Scientist: The target is a DUF5689 domain-containing protein from Prevotellaceae, possibly a single domain of it, and the site spans helices and loops.

Target sequence: MKELKHIIMVLACTLLASCMGADYDAPDLNEPPYGNKQLTETNVLTIEQLKAKYNSAIASNGLEEITEDVQIKGWVTGNDIEGNLYNQFALQDETGAIIISVAQGALYGYLPVGQEVLISLKGLKIGGNANQGQIGGVYTNKRTGELQVGRLNRYVWERHYKLIGSVQPGKIEPTVFDVSKISNGQYMAEHCGKLMTLKNVRLKEADGKAVFAPNDKSAALIASAVNRTLAGISSNKMVVRTSTFADFANQPMPTGSVDITGIFTRYRDTWQILLRSGDDIKPAK

Starting 84-residue minibinder: MTYKERAISILKELRALTKARGMEARIIYSPGRKKFAGILYYEDTAVEINFRNDGTAYVEAFNRDDDLQSSKTVKTAEQVLDLL

The predicted pose of the binder on its target:
Amino acid sequence: MKELKHIIMVLACTLLASCMGADYDAPDLNEPPYGNKQLTETNVLTIEQLKAKYNSAIASNGLEEITEDVQIKGWVTGNDIEGNLYNQFALQDETGAIIISVAQGALYGYLPVGQEVLISLKGLKIGGNANQGQIGGVYTNKRTGELQVGRLNRYVWERHYKLIGSVQPGKIEPTVFDVSKISNGQYMAEHCGKLMTLKNVRLKEADGKAVFAPNDKSAALIASAVNRTLAGISSNKMVVRTSTFADFANQPMPTGSVDITGIFTRYRDTWQILLRSGDDIKPAK
Amino acid sequence: MTYKERAISILKELRALTKARGMEARIIYSPGRKKFAGILYYEDTAVEINFRNDGTAYVEAFNRDDDLQSSKTVKTAEQVLDLL
């Protein structure tokens, strides 16, 4: 085995199939072989610049291959840790946010909130998923043959990212959502995918017993998720969306005024707030 | 044993078993703050390992095309390897 593969060899340990004893040195679990450590920063765009460059594909819910050798970097603001984001994580820099979709679970194991990630984009796909900007692979609708942005194959993804530095959980602070702009198309396009806080609202369906996402027919299921509504805000404008597979799906909703933090995605012209955990919702100050 | 200690113990045992069997395997793991996960790569199979608070792990094996091949609730590293 070559020295270049030393870290991989140590963690893979295939050629050291020594049966000498039970106490092999375990791999250094603090330095796992993640991604492509050969990546260097070149031609790094801001997320705002990337979204502007590919706005036609995003706005049309189309799909475009990124053919230029460009990169983005940012911090993870949400992942699949409690099951409310599936096969995706949110990446945010100082200018904007975008969803990264990977056909891989357990992303939270190496992409915790506050981890900085460099992503090499050449060969990846970008487009809109109900107008939410997304980087991934190709999905082919079997009924229509239509191509859409889908999940990136995990082996392709492995070549396209590099973790930068240590985890900084508070690096990205939530932006306060401006309710006066809830129907403003430019505001939605600029902010969708960001970590944000909606302040001082009430969950309309909360009655002391109702949970976020029951799977017992007491609430409508939409793609295995439940949309909860907010007092004084039309469900056509904003919902709190929770997967029935989320760890907190059966947690009772708070009945008073709350502040709601999460990934503020869009589904066409409707905001969908994705709580990252049960701790993202708190009594209002 | 704490949740973190059990997860690490399974990952260490998994490393030892793959070494002992002469398997060229790679494990992706990063210590999470509240939850632990790992991914074992061996040949064209990826096994996702989701550690639970009850001392078990939920494991799922995927082929190279990301098709789910099998899943199981397990307690030991040897049982993880049974999915390969």
């Amino acid at each position: 085995m070559k020295e270049l593969k030393h870290i991989i060899m140590v963690l893979a340990c295939t050629l050291l199939a020594s049966c000498m004893g039970a106490d092999y040195d375990a791999p250094d679990l603090n330095e796992p072989p993640y991604g492509n450590k050969q990546l260097t920063e070149t031609n790094v765009l801001t997320i705002e610049q990337l979204k502007a460059k590919y706005n036609s594909a995003i706005a049309s819910n189309g799909l475009e291959e990124i053919t230029e050798d460009v990169q983005i970097k940012g911090w993870v603001t949400g992942n699949d840790i409690e099951g409310n984001l599936y096969n995706q994580f949110a990446l945010q820099d100082e200018t904007g946010a975008i969803i990264i979709s990977v056909a891989q679970g357990a992303l939270y194991g190496y992409l915790p909130v506050g981890q900085e990630v460099l992503i090499s984009l050449k060969g990846l796909k970008i487009g809109g998923n109900a107008n939410q900007g997304q980087i991934g692979g190709v999905y082919t609708n079997k009924r229509t043959g239509e191509l859409q942005v889908g999940r990136l194959n995990r082996y392709v993804w492995e070549r396209h990212y590099k973790l930068i530095g240590s985890v900084q959980p508070g690096k990205i602070e939530p932006t306060v959502f401006d309710v006066s702009k809830i129907s403003n198309g430019q505001y939605m396009a600029e902010h969708c995918g960001k970590l944000m806080t909606l302040k001082n609202v009430r969950l309309k369906e909360a009655d002391g017993k109702a949970v976020f996402a029951p799977n017992d027919k007491s609430a409508a299921l939409i793609a295995s998720a439940v949309n909860r509504t907010l007092a004084g805000i039309s469900s056509n404008k904003m919902v709190v969306r929770t997967s029935t597979f989320a760890d907190f799906a059966n947690q009772p909703m708070p009945t008073g005024s709350v502040d709601i933090t999460g990934i503020f995605t869009r589904y066409r012209d409707t905001w969908q707030i994705l709580l990252r955990s049960g701790d993202d919702i708190k009594p209002a100050k | 044993m704490t949740y973190k200690e059990r997860a690490i113990s399974i990952l260490k045992e998994l490393r030892a078993l793959t070494k002992a069997r002469g398997m060229e395997a790679r494990i992706i793991y990063s210590p999470g703050r509240k939850k632990f996960a790992g991914i074992l790569y061996y040949e064209d199979t990826a096994v996702e390992i989701n550690f639970r608070n009850d001392g078990t792990a939920y494991v799922e094996a995927f082929n190279r095309d990301d098709d789910l091949q099998s899943s199981k609730t397990v307690k030991t590293a040897e049982q993880v390897l049974d999915l390969l």

Colleague: All structures and outcomes here come from computation, not experiment. Each trial modifies the reference, meaning the best design so far.

Scientist: Binder Glu48, on strand 3, hydrogen-bonds to the target's Gly105 backbone and salt-bridges its Arg154. Is the E48W variant predicted to bind less well than the start?

Colleague: Yes, far less well by prediction, with no reliable pose. A bulky, neutral indole probably cannot replace those polar links.

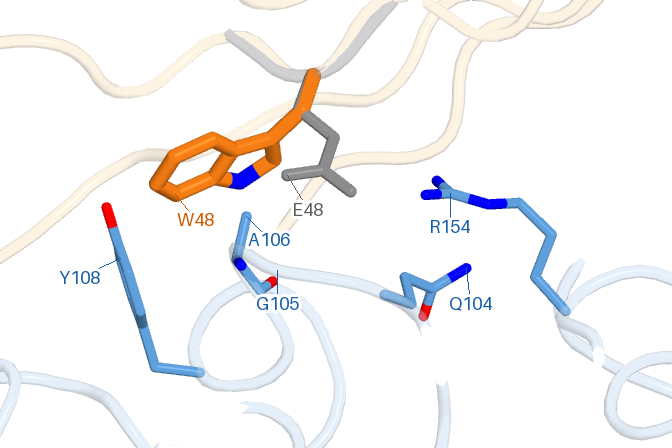
E48W near target Gly105 and Arg154, with the old side chain gray, the new one orange and target residues blue. These views use one predicted model apiece and draw its polar contacts as dashes; the text goes by what most predictions agree on, which may be fewer bonds.

Scientist: Tell me if M23K/A46V/E60K compromises predicted binding. Of these binder residues, only Ala46, on strand 3, steadily touches the target, at Arg154.

Colleague: No, predicted binding is about the same. Val46 also reaches target Tyr155 in a shifted pose, without net benefit.

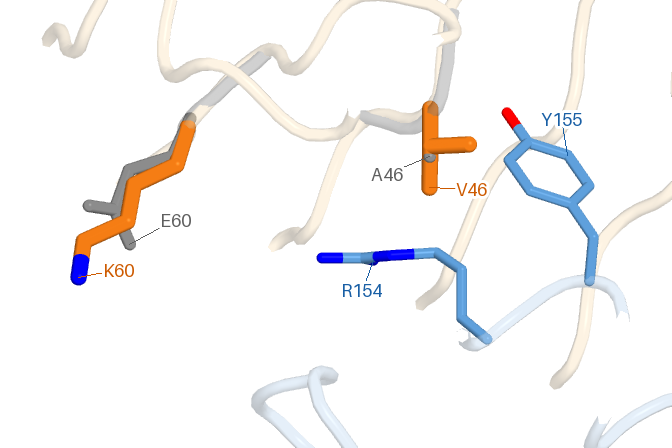
A46V and E60K, with target Arg154 and Tyr155.

Scientist: What is the expected effect of I8V/I28R/F62P? Helical Ile8 grazes target Leu29, while strand residues Ile28 and Phe62 rest against target Tyr34 and Arg154, respectively.

Colleague: It is expected to diminish binding greatly. No dependable pose emerges. A charge at a hydrophobic contact or a proline within a strand could be responsible.

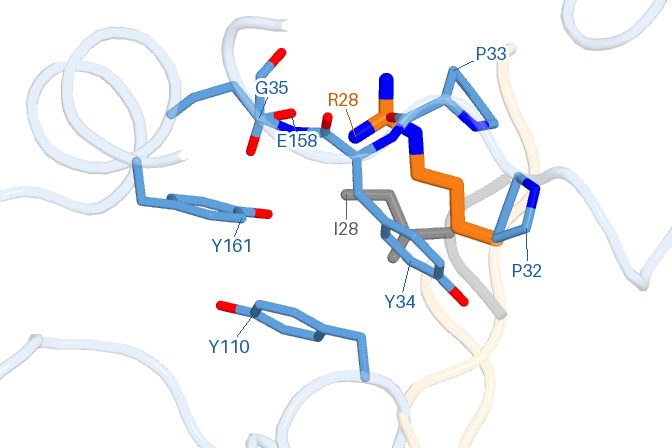
I28R near target Pro33, Tyr34 and Tyr110.

Scientist: Binder loop residue Arg64 lies against target Tyr155, and its backbone hydrogen-bonds to target Asn153. Is R64F expected to bind less well than the reference?

Colleague: No, about as well in the model. Phenylalanine keeps both contacts, suggesting that neither needs a positive charge.

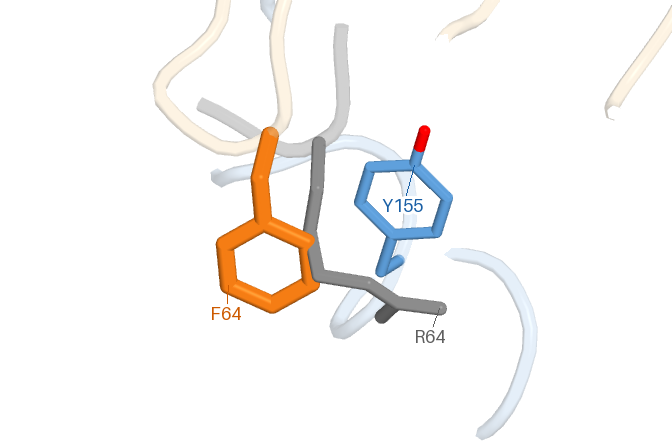
R64F beside target Tyr155.

Scientist: Tell me if R15A/K35Y compromises modelled binding. Helical Arg15 touches target Pro27. Loop residue Lys35 contacts target Tyr108, hydrogen-bonds to the target's Ile81 backbone and salt-bridges its Asp247.

Colleague: Yes, predicted binding is compromised. Both replacements only skim the target. Losing lysine's polar links may matter, but the swaps aren't separated.

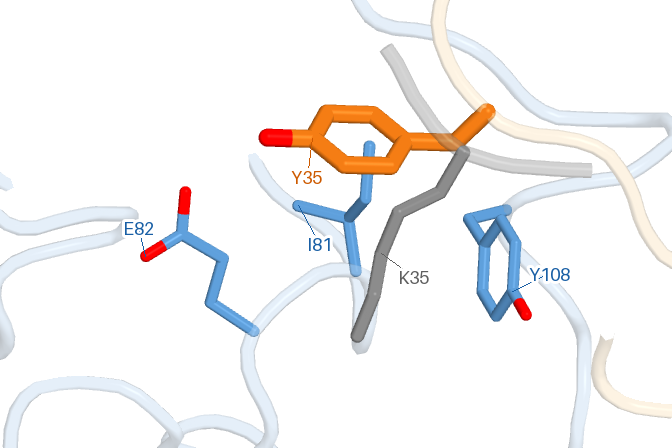
K35Y near target Ile81, Glu82 and Tyr108.

Scientist: Ile39, on binder strand 2, sits against target Gln104. What should I expect from I39P?

Colleague: Much weaker predicted binding. Pro39 hardly reaches Gln104 and, lacking a backbone amide hydrogen, probably disturbs the sheet.

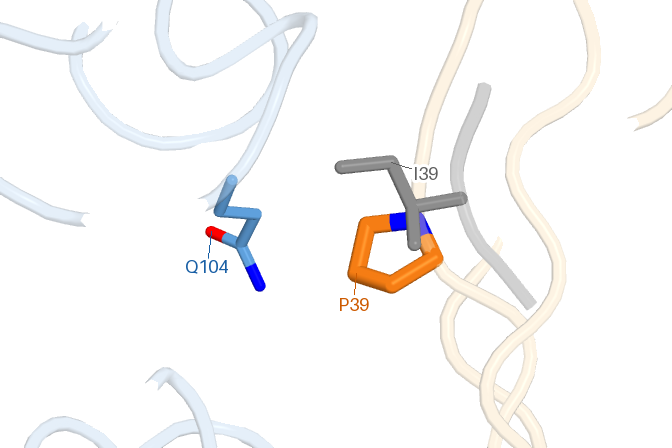
I39P beside target Gln104.

Scientist: Arg6 and Ile10, in binder helix 1, make no steady target contact. Is R6F/I10F predicted to bind less well?

Colleague: No, it is predicted to bind better, and becomes the reference. The pose shifts, but neither phenylalanine steadily touches the target, so the contacts don't explain the gain.

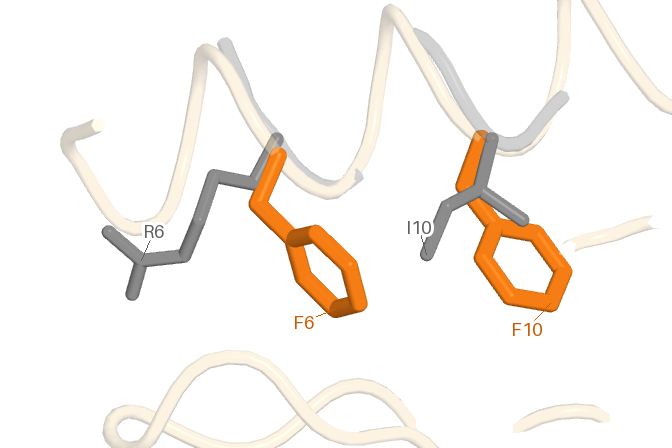
R6F and I10F, with no target residue close enough to draw.

Scientist: Tell me if Y41N compromises computed binding. Tyr41, on strand 2, hydrogen-bonds to target Gln104 and lies against target Arg154 and Tyr155.

Colleague: Yes, modelled binding suffers. Asn41 holds no steady contact, and is probably too short to span those residues.

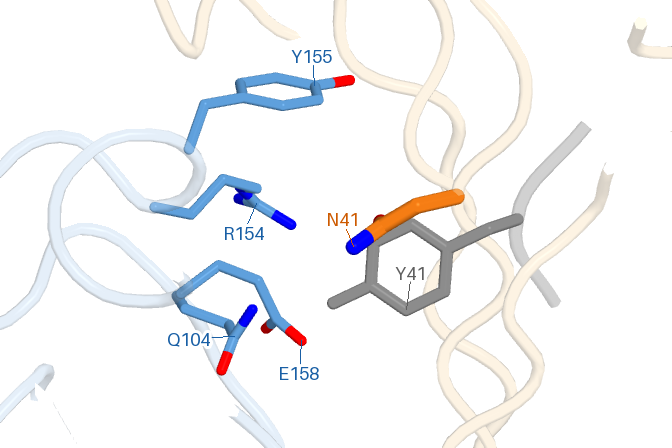
Y41N with target Gln104, Arg154 and Tyr155.

Scientist: What is the expected effect of L11M/E48N/R64V? Helical Leu11 has no steady partner, Glu48 links target Gly105 and Arg154, and Arg64 meets target Asn153 and Tyr155.

Colleague: Binding is expected to fall sharply, and the binder cannot be placed reliably. Losing the Glu48 salt bridge is a plausible cause, though not isolated here.

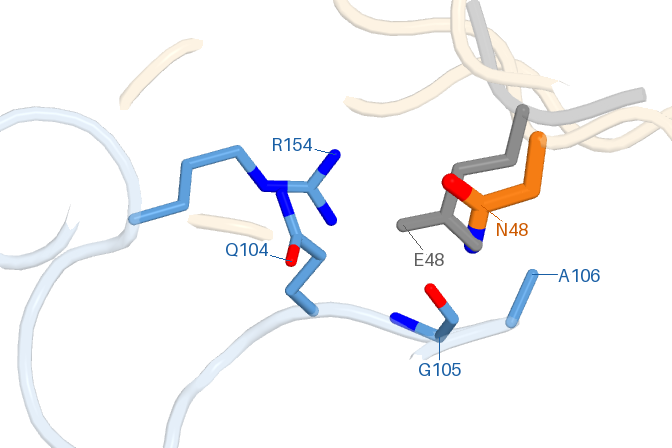
E48N near target Gly105 and Arg154.

Scientist: Binder Ile28 now touches target Tyr34 and Tyr110, while Tyr41 spans target Gln104, Arg154 and Tyr155. Is I28S/Y41S expected to bind less well?

Colleague: Yes, far less well in the prediction. Ser28 retains only target Tyr34, and Ser41 has no steady partner. Serines probably leave both patches underfilled.

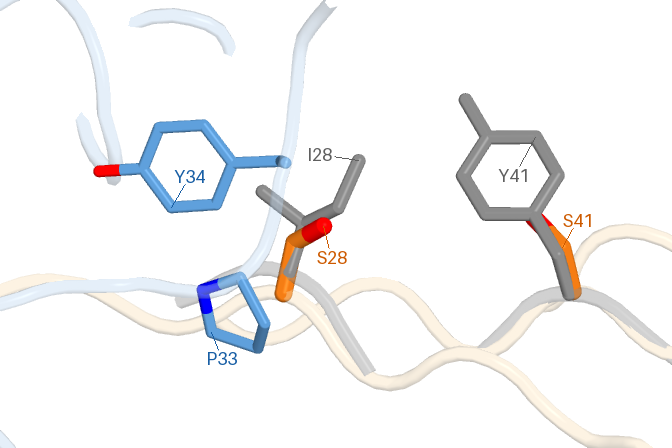
I28S and Y41S, with target Pro33 and Tyr34.

Scientist: Tell me if Y29F/A46V/N50D compromises predicted binding. On the binder's strands, Tyr29 touches target Tyr24, Ala26 and Pro27, Ala46 meets target Arg154, and Asn50 hydrogen-bonds to target Tyr108.

Colleague: Yes, computed binding weakens. Phe29 trades its packing for a backbone hydrogen bond to target Tyr34, Val46 keeps its partner, and Asp50 loses the hydrogen bond to target Tyr108. Since A46V is tolerated in another combination, the other swaps seem likelier causes.

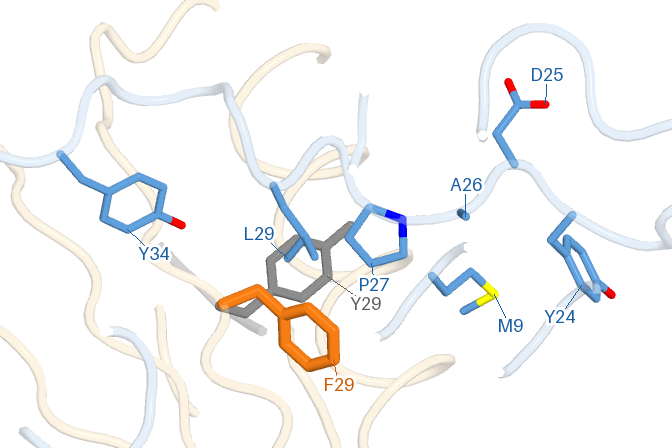
Y29F near target Tyr24, Pro27 and Tyr34.

Scientist: What should the loop swaps R33S/N53R/D66L do? Arg33 grazes target Ile7 and Leu11, and Asn53 has no steady partner. Asp66 touches target Ala103, hydrogen-bonds to target Asn153 and salt-bridges target Arg154.

Colleague: They are expected to enhance binding, and all three carry forward. Leu66 rests against target Arg154, Ser33 brushes target Ile81, Tyr108 and Pro112, and Arg53 makes no steady contact. In the shifted pose, binder Ser30 and Ile39 gain contact with target Tyr110. Added packing may outweigh the lost polar links, but no single swap can take the credit.

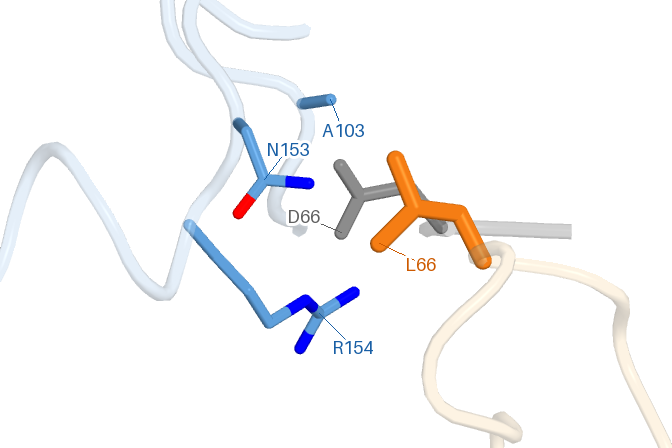
D66L with target Ala103, Asn153 and Arg154.

Scientist: Is K4V/I28V/I39A predicted to bind less well than this reference? Helical Lys4 has no steady contact. Ile28 touches target Tyr34, Ile39 touches target Gln104, and both reach target Tyr110.

Colleague: Yes, predicted binding is far weaker, with no trustworthy pose. Trimming both isoleucines probably removes useful hydrophobic packing.

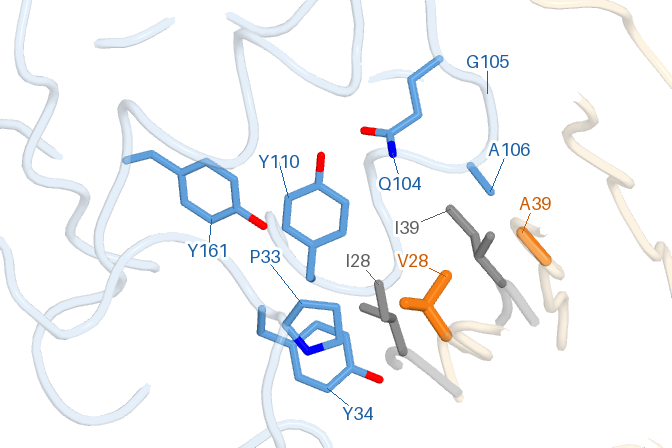
I28V and I39A near target Tyr34, Gln104 and Tyr110.

Scientist: Tell me if A37N/Y41V/E48H compromises predicted binding. Ala37, on strand 2, meets target Tyr108. Tyr41 contacts target Gln104, Arg154, Tyr155 and Glu158, and Glu48 links target Gly105 and Arg154.

Colleague: Yes, severely in the model, leaving the pose uncertain. That fits the losses from changing Tyr41 or Glu48 alone, while the part played by A37N is unknown.

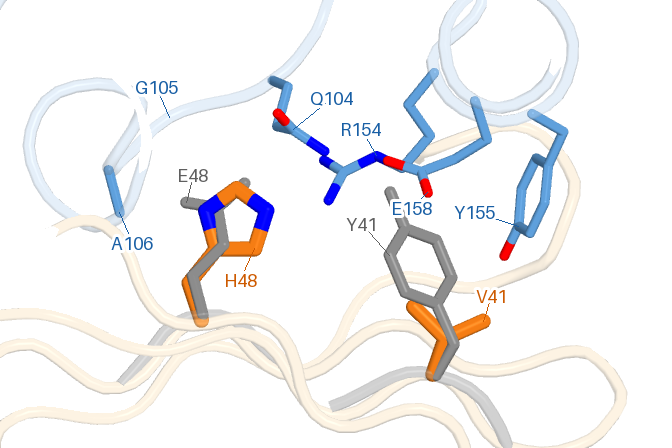
E48H and Y41V near target Gln104, Gly105, Arg154 and Tyr155.

Scientist: What is the expected effect of R26H/S30I/S33Y? On strand 1, Arg26 touches target Pro33, while Ser30 meets target Tyr110 and shares a backbone hydrogen bond with target Gly109. Ser33 only brushes the target.

Colleague: Binding is expected to drop steeply. His26 just grazes target Pro32, Tyr33 has no steady partner, and Ile30 touches target Ala106 and Gly109 without the hydrogen bond. The binder also loses packing against target Tyr108 and Tyr110, which may contribute.

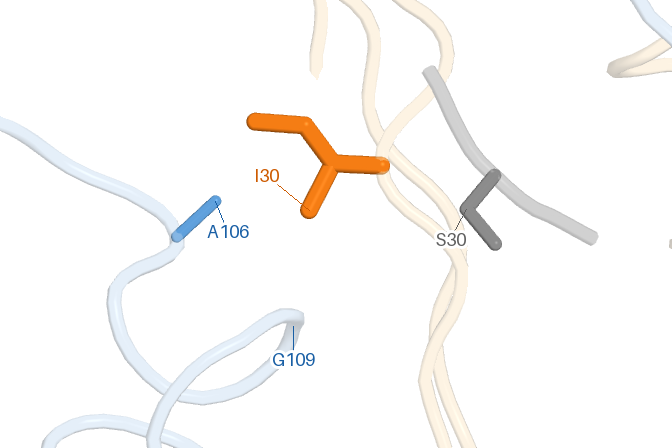
S30I beside target Ala106 and Gly109.

Scientist: Is K4N/S30I/Y41W expected to bind less well? Lys4 lacks a steady partner, Ser30 meets target Gly109 and Tyr110, and Tyr41 bridges target Gln104 and the Arg154 helix.

Colleague: Yes, far less well by prediction, with no credible pose. Tryptophan may not fit tyrosine's place, though S30I could also contribute.

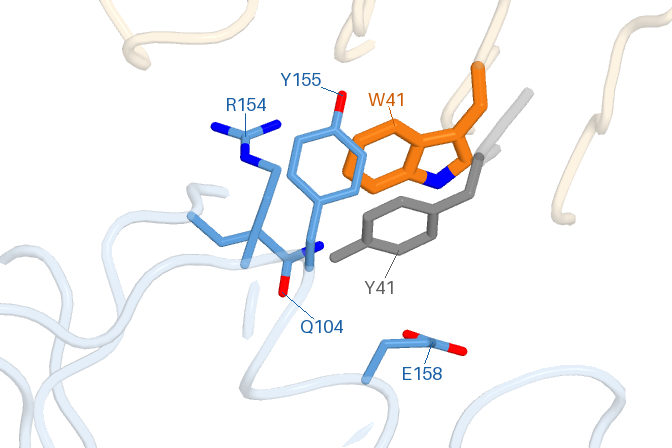
Y41W near target Gln104, Arg154 and Tyr155.

Scientist: Tell me if S30L alone compromises modelled binding, given that serine's contacts with target Gly109 and Tyr110.

Colleague: It doesn't; it strengthens predicted binding and is kept. Leu30 lies against target Ala106, Gly109 and Tyr110, and binder helix 1 gains contacts with target Pro27 and Leu29. This packing apparently outweighs the lost backbone hydrogen bonds and other contacts. Leucine may fit better than beta-branched isoleucine, but S30I never appears alone.

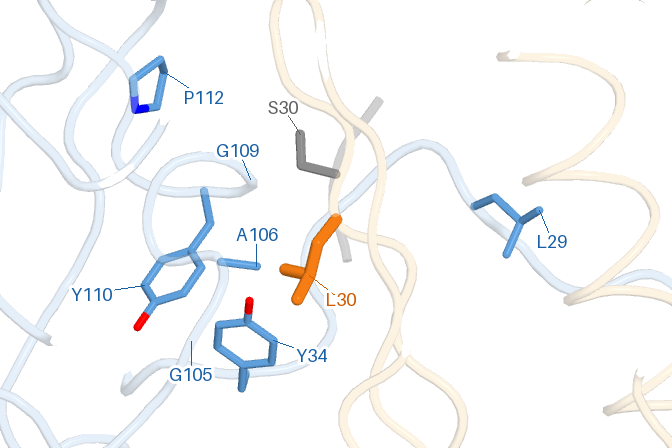
S30L with target Ala106, Gly109 and Tyr110.

Scientist: Which design is best overall?

Colleague: The one carrying R6F/I10F/S30L/R33S/N53R/D66L. It is predicted to bind far better than the start, with a confidently modelled interface.

Final sequence: MTYKEFAISFLKELRALTKARGMEARIIYLPGSKKFAGILYYEDTAVEINFRRDGTAYVEAFNRDLDLQSSKTVKTAEQVLDLL

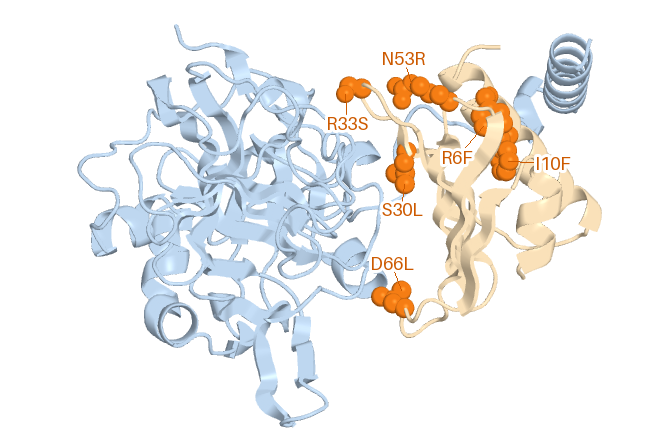
The final complex, with the target pale blue, the binder pale orange and side chains that differ from the start as orange spheres.

Scientist: So what does this target want from a binder?

Colleague: The predictions favor a sheet that combines polar anchors with hydrophobic packing. Single swaps support binder Glu48 for target Gly105 and Arg154, Tyr41 for target Gln104, Arg154 and Tyr155, and Leu30 for the patch around target Gly109.

Evidence mostly from combined swaps favors isoleucines at binder positions 28 and 39, against target Tyr34 and Gln104, and Lys35 opposite target Asp247. Binder position 64 tolerates phenylalanine, and position 66 can do without its charge. The predictions argue against putting proline in the strands, shrinking those isoleucines, or replacing Tyr41 or Glu48.